Biochemist: Which surface of the target, the immunity repressor from Fromanvirus, does this minibinder cover?

The target sequence: MIWVLDSKALGEREGFDLRVEVTYDEDGRPADYDCYDEATVQAWEKGEWEFTLLRVVASKRGHELGSAYLGGVERGWFPREDHADLWVDPLSDECIADYTDDMIEEALQLAKAELAALVA

The starting binder: SEELRRKLEELMRFIEERRREGRSAREVVEELRRRNADVSGDVFDEYRGVMIRLAALVLHHMERGRKDNVKYYAARLLAVLRLARRVDEELRRQ

Folding the sequences together gives this model.
């Protein structure tokens, strides 16, 4: 069973229901980057934040027919100097509405191809 | 919206130009500070650390040709800049 950390409905387009799901990206490591300070690496080691995988899914009548993926996405509690920890949410309205268009188009294109193959 | 998409494209282009100049994430954010001088320095400084991290992630993914990650982290950086502007505006109303 894949653990879905969060999800958000993105509405309907072209007869497909769209959603975005967040799962763990188990390949992500802060050491592969040059921008994480010691406190942020320690928070990651404690599980306070993680790298995640975003998945946009196009479905029809409960059948998943197309998907698009984006890994390496930060999610969780990040320490700040002199401030309370920052909650980072990859599904926040400020980011998701304009960013996901390319992922939606990819998922829809794949879903249309799958549907066409099933009818053939 | 169209305005947000335009601003995102402008920000991505701005950071790409700085990348070609060999600028660091910190230097990118200092230039963003200068281009957003109408936001008070105290408010901008509240988000400086976050903006530096986000700019570094944009540069990191640009270097590796990961266009989807570039767009994602640039969008987050734009959201932080807009948040800083909203906070500044709220403080001025008080």
């Amino acid at each position: 069973m894949i653990w879905v950390l969060d999800s958000k409905a993105l509405g309907e387009r072209e007869g497909f229901d769209l959603r975005v799901e967040v799962t763990y990206d188990e390949d992500g490591r802060p050491a592969d980057y040059d921008c994480y300070d010691e406190a942020t690496v320690q928070a990651w080691e404690k599980g306070e934040w993680e790298f995640t995988l975003l998945r946009v899914v196009a479905s029809k009548r409960g059948h998943e027919l197309g998907s698009a993926y984006l890994g390496g996405v930060e999610r969780g509690w990040f320490p700040r100097e002199d401030h309370a920890d920052l909650w980072v949410d990859p599904l926040s309205d400020e980011c998701i509405a304009d960013y996901t268009d390319d992922m939606i188009e990819e998922a829809l294109q794949l879903a249309k191809a799958e549907l066409a193959a099933l009818v053939a | 919206s169209e305005e947000l998409r335009r601003k995102l494209e402008e920000l991505m282009r701005f950071i790409e130009e700085r990348r070609r100049e060999g600028r660091s994430a910190r230097e990118v954010v200092e230039e963003l500070r200068r281009r957003n001088a109408d936001v008070s320095g105290d408010v901008f400084d509240e988000y400086r650390g976050v903006m530096i991290r986000l700019a570094a992630l944009v540069l990191h993914h640009m270097e590796r040709g990961r266009k989807d990650n570039v767009k994602y982290y640039a969008a987050r950086l734009l959201a932080v800049l807009r948040l800083a502007r909203r906070v500044d505006e709220e403080l001025r109303r008080q």

Structural biologist: It covers the target strand from A68 to E74, neighbouring loops bearing Y33, Y36 and R80, and an acidic helical stretch from E94 to E106, mainly using its third and fourth helices. All the structures and binding outcomes here are computed predictions, not measurements.

Biochemist: Each round is compared with the best design so far, the baseline. What does binder edit A56G do?

Structural biologist: Predicted binding is greatly improved, and A56G enters the baseline. In helix 3, alanine rests against target C35, whereas glycine only grazes it, and binder L57 gains contact with target Y36. Removing the methyl group may let the helix settle closer to this loop.

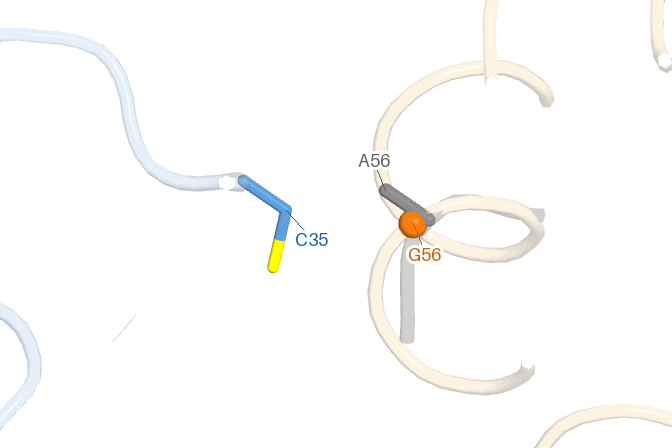
A56G beside target C35, with the old side chain gray, the new one orange and target residues blue. Each close-up shows one of several predicted models, with close polar atoms joined by dashes; some don't hold up in repeat predictions, and the text doesn't count them.

Biochemist: What about R53N, in the same helix?

Structural biologist: Predicted affinity is far lower. Arginine lies against target Y36 and F78 and forms a salt bridge with target E74. The variant cannot be placed reliably, but asparagine presumably lacks the reach and charge for that job.

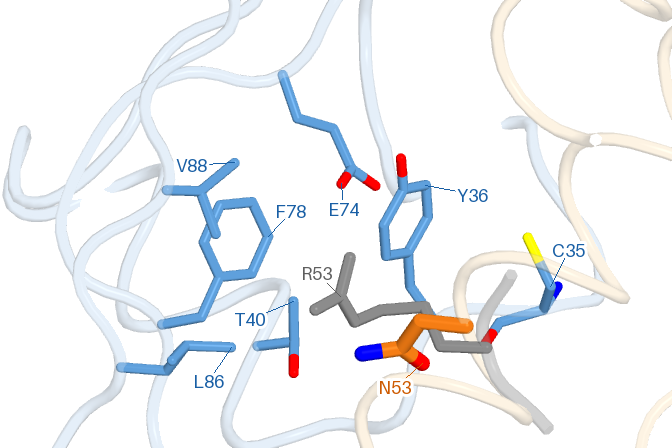
R53N with target residues including Y36, E74 and F78.

Biochemist: And N69Q, in helix 4?

Structural biologist: Predicted binding is weaker. Like asparagine, glutamine touches target L70 and hydrogen-bonds to the backbone of target G71, so the contacts don't explain the loss.

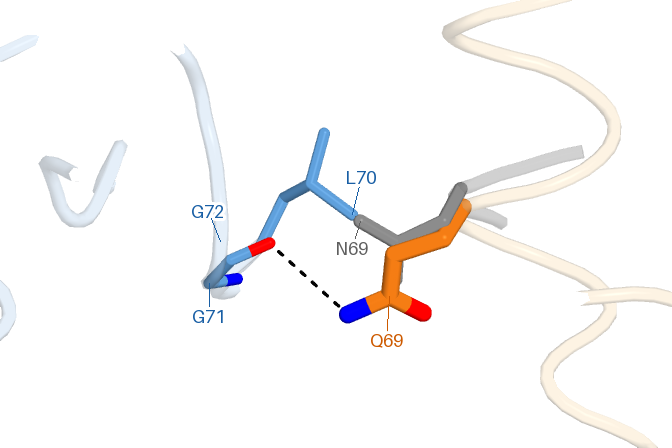
N69Q beside target L70, G71 and G72.

Biochemist: How does N69T compare with the baseline?

Structural biologist: It reduces predicted binding. Threonine keeps the bond to target G71 but loses target L70. Among other shifts, binder V50 and L57 lose contact with target L86 and Y36, respectively. The shorter, branched side chain may seat the binder differently.

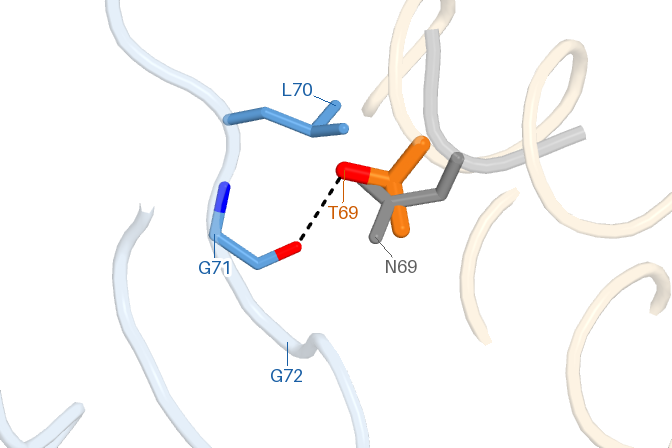
N69T beside target L70, G71 and G72.

Biochemist: What happens with H61L?

Structural biologist: Predicted binding is much weaker. Histidine and leucine at this helix 3 position both merely brush target Y33, which leaves the drop unexplained.

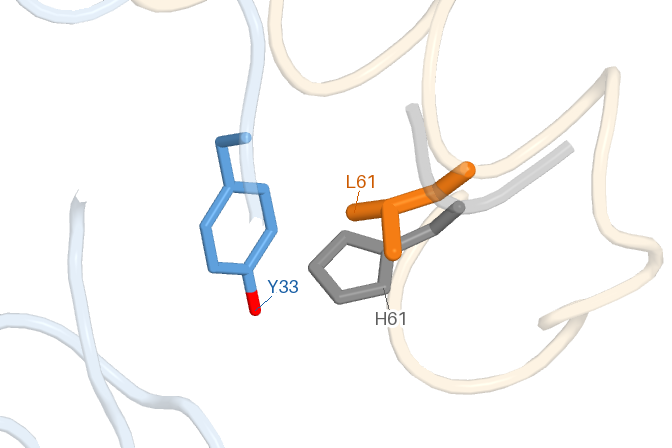
H61L near target Y33.

Biochemist: And Y73H?

Structural biologist: That gives far lower predicted affinity. This helix 4 tyrosine lies against target E74 and hydrogen-bonds to the target backbone at G72 and E74. The variant's placement is uncertain, though histidine may be too short to make those bonds.

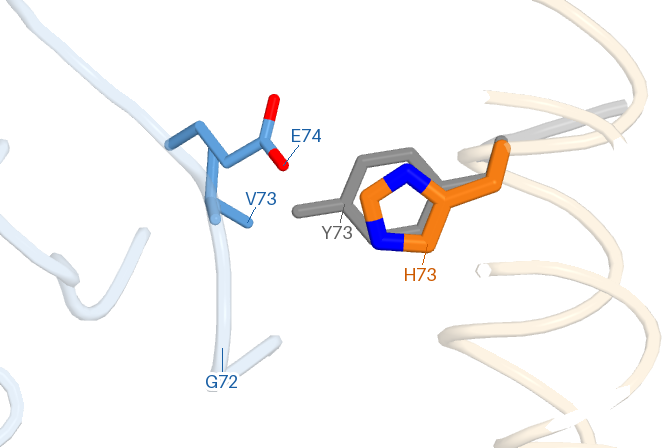
Y73H with target G72, V73 and E74.

Biochemist: What does the pair R5H+Y72I do?

Structural biologist: Predicted binding is sharply reduced. In the baseline, R5 in helix 1 pairs with target D101, and Y72 in helix 4 covers target L70 and V73. Losing the charge or the broad ring could matter, but with simultaneous edits and no dependable structure, neither can be singled out.

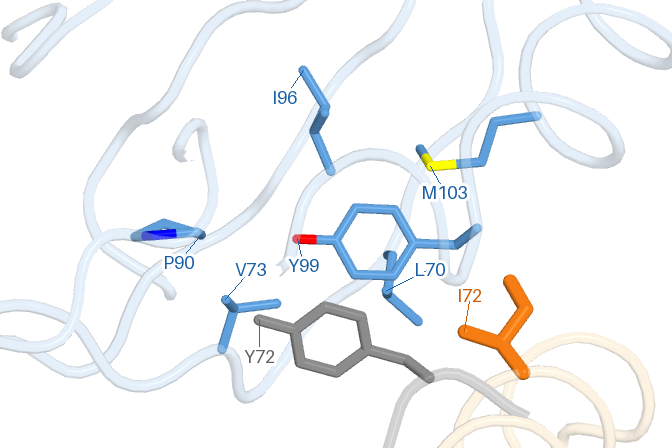
Y72I with target residues including L70, V73 and Y99.

Biochemist: How about Y73F+A75R, both in helix 4?

Structural biologist: Predicted binding is far weaker. Phenylalanine lacks the hydroxyl that tyrosine offers the target backbone, and arginine adds bulk where alanine sits against target Y99. Either might be responsible, and the new contacts are uncertain.

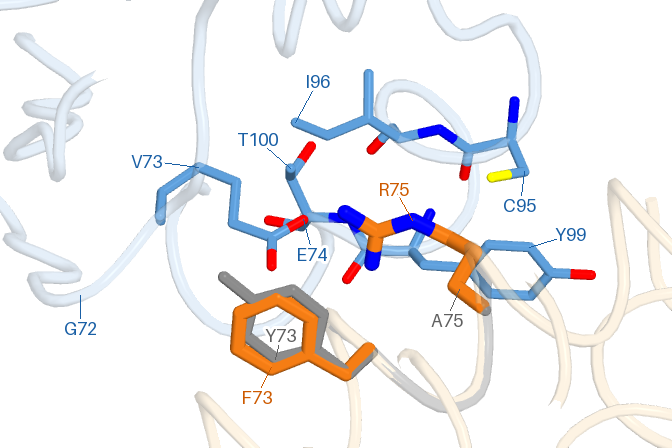
Y73F+A75R laid onto the earlier design's pose, with target residues including G72, E74 and Y99.

Biochemist: And R5E alone?

Structural biologist: Predicted affinity is much lower. Glutamate puts a negative charge where arginine pairs with target D101. Repulsion from that acidic helix is plausible, although there is no reliable pose to show it.

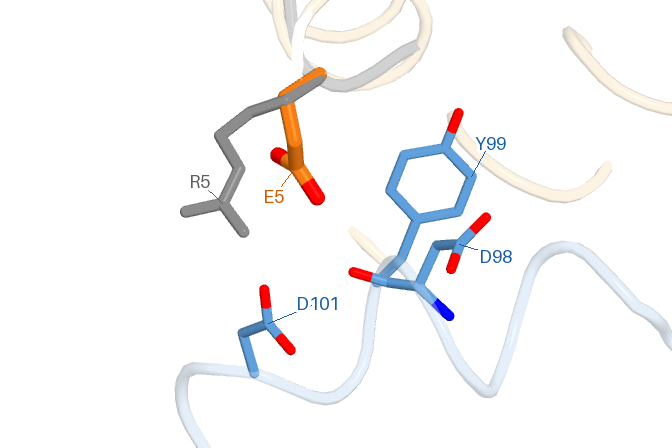
R5E laid onto the earlier design's pose, with target D98, Y99 and D101.

Biochemist: What comes of R53P?

Structural biologist: It greatly reduces predicted binding. The variant's fit is unresolved, but proline cannot reproduce arginine's salt bridge to target E74 or its reach toward target Y36 and F78, and it may distort helix 3. The baseline still carries only A56G.

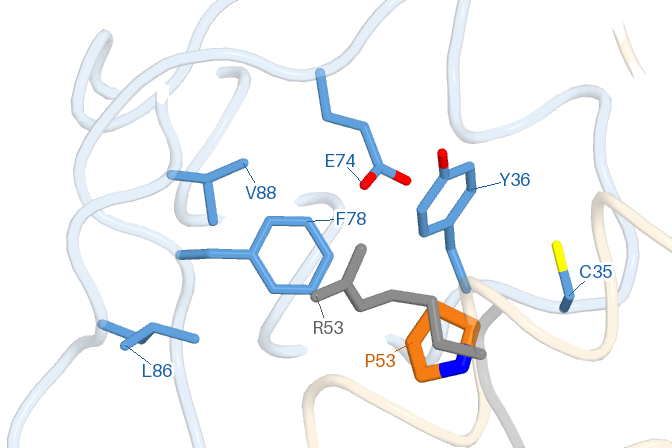
R53P with target residues including Y36, E74 and F78.

Biochemist: What about R5P+D68R?

Structural biologist: Predicted binding is stronger, and both edits are carried forward. Binder D68, in helix 4, sits near the like charge of target D102. Arginine instead forms salt bridges with target D102 and E106, leans on target M103 and hydrogen-bonds to the backbone of target Y69. Proline gives up the bridge to target D101 and makes no consistent contact, so that bridge seems dispensable here. The charge reversal is a plausible source of the gain, but neither edit is tested alone.

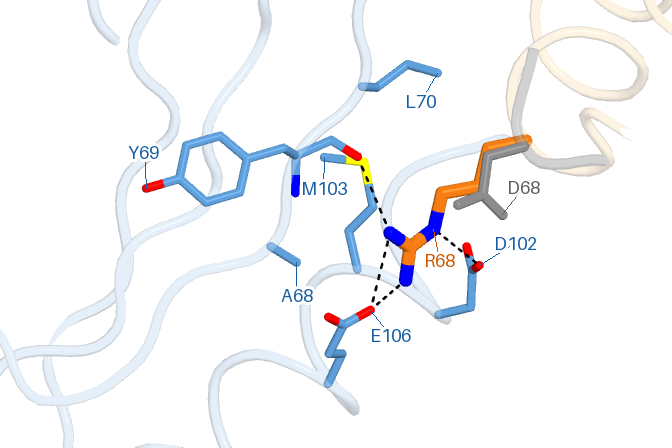
D68R with target residues including Y69, D102, M103 and E106.

Biochemist: How does E46H fare?

Structural biologist: Predicted binding is essentially unchanged, so the binder keeps E46. Either residue at this helix 3 position rests against target H83, a contact that apparently accepts both.

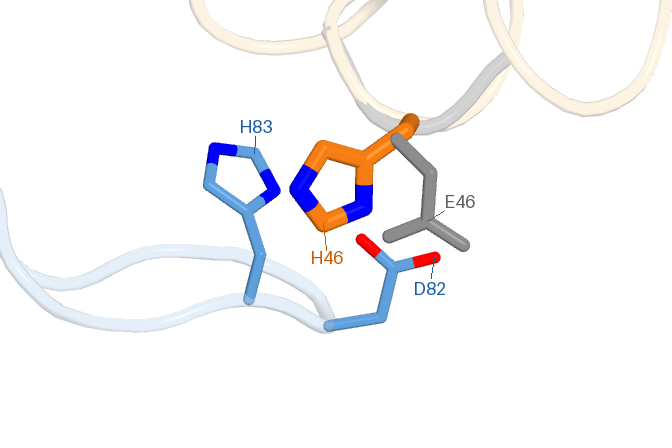
E46H beside target D82 and H83.

Biochemist: And K71R, in helix 4?

Structural biologist: Predicted affinity is about the same, and lysine stays. It skims target D98 and Y99, while arginine keeps the charge and skims only D98. Binder R76 switches its salt bridge from target E74 to E94, possibly an even trade.

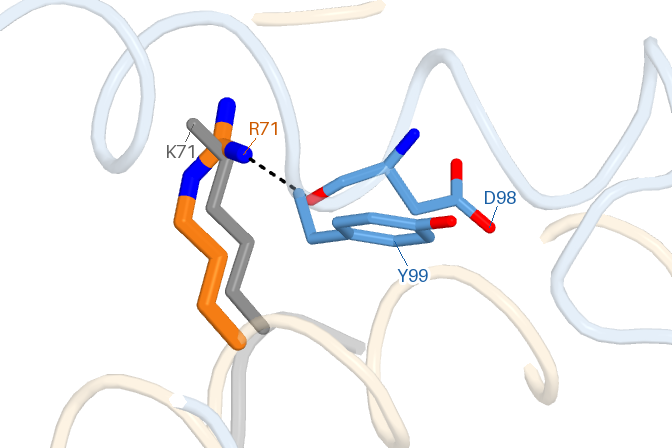
K71R near target D98 and Y99.

Biochemist: What does the round with G56L+K71N show?

Structural biologist: Weaker predicted binding, so neither edit is kept. Asparagine adds a hydrogen bond to the backbone of target D98. Leucine restores fuller contact with target C35, while binder L57 loses target Y36. That fits the idea that a side chain at binder position 56 holds the loop away, though the edits' effects can't be separated.

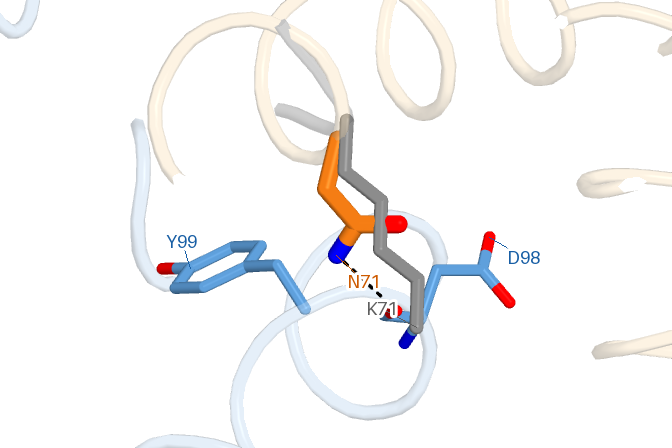
K71N near target D98 and Y99.

Biochemist: And V50D, in helix 3?

Structural biologist: Predicted affinity is higher, and V50D joins the baseline. Valine has no lasting target contact at this stage, whereas aspartate forms a salt bridge with target R80, which probably helps. Binder Y72 also gains contact with target D98, and binder R76 moves its salt bridge from target E74 to D98.

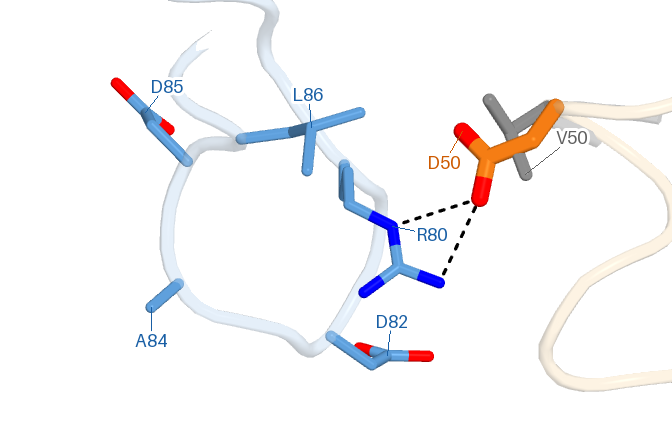
V50D with target residues including R80 and L86.

Biochemist: What happens with D50I+N69H?

Structural biologist: Predicted binding is reduced, and the baseline stands. Isoleucine loses the bridge to target R80, and binder Y72 and R76 let go of target D98. Histidine keeps the bond to target G71 and adds contact with target L70. The lost charge pairing may be the cost, but histidine could contribute too.

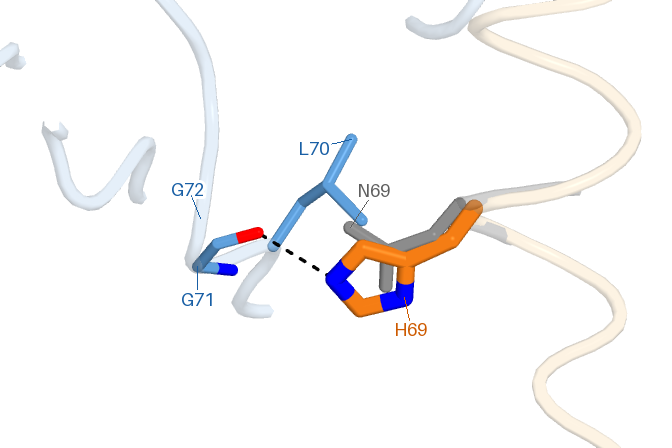
N69H beside target L70, G71 and G72.

Biochemist: Which design ranks highest overall?

Structural biologist: The one carrying R5P+V50D+A56G+D68R. Its interface is modelled with confidence, and its predicted binding is far stronger than the starting binder's.

Its sequence: SEELPRKLEELMRFIEERRREGRSAREVVEELRRRNADVSGDVFDEYRGDMIRLAGLVLHHMERGRKRNVKYYAARLLAVLRLARRVDEELRRQ

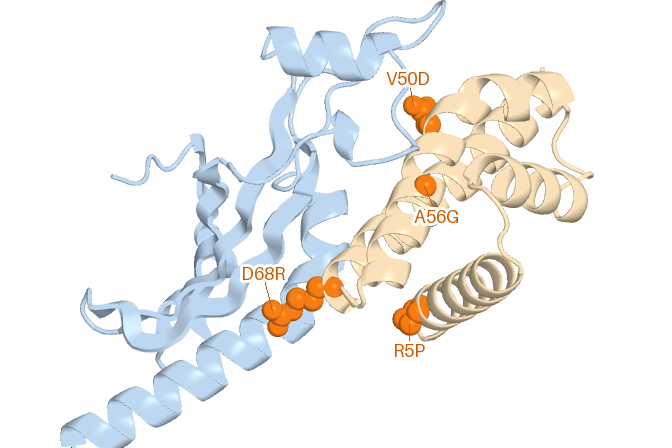
The final complex, with the target pale blue, the binder pale orange and side chains that differ from the start as orange spheres.

Biochemist: So what does this target want from a binder?

Structural biologist: On binder helix 3, the predictions favor aspartate at 50 facing target R80, arginine at 53 spanning target Y36, E74 and F78, and glycine at 56. Binder L57 and H60 cover the loop around target Y33, and histidine is preferred to leucine at binder position 61 for unclear reasons.

On helix 4, they favor asparagine at 69 and tyrosine at 73, both hydrogen-bonded to the target strand's backbone. The top design also sets Y72 and the small A75 against the target's acidic helical stretch, and meets its charges with arginines at 68 and 76, although these residues' individual contributions aren't isolated.

The predictions argue against shortening binder R53 or Y73, adding bulk at binder position 56, or placing negative charge opposite target D101 and D102.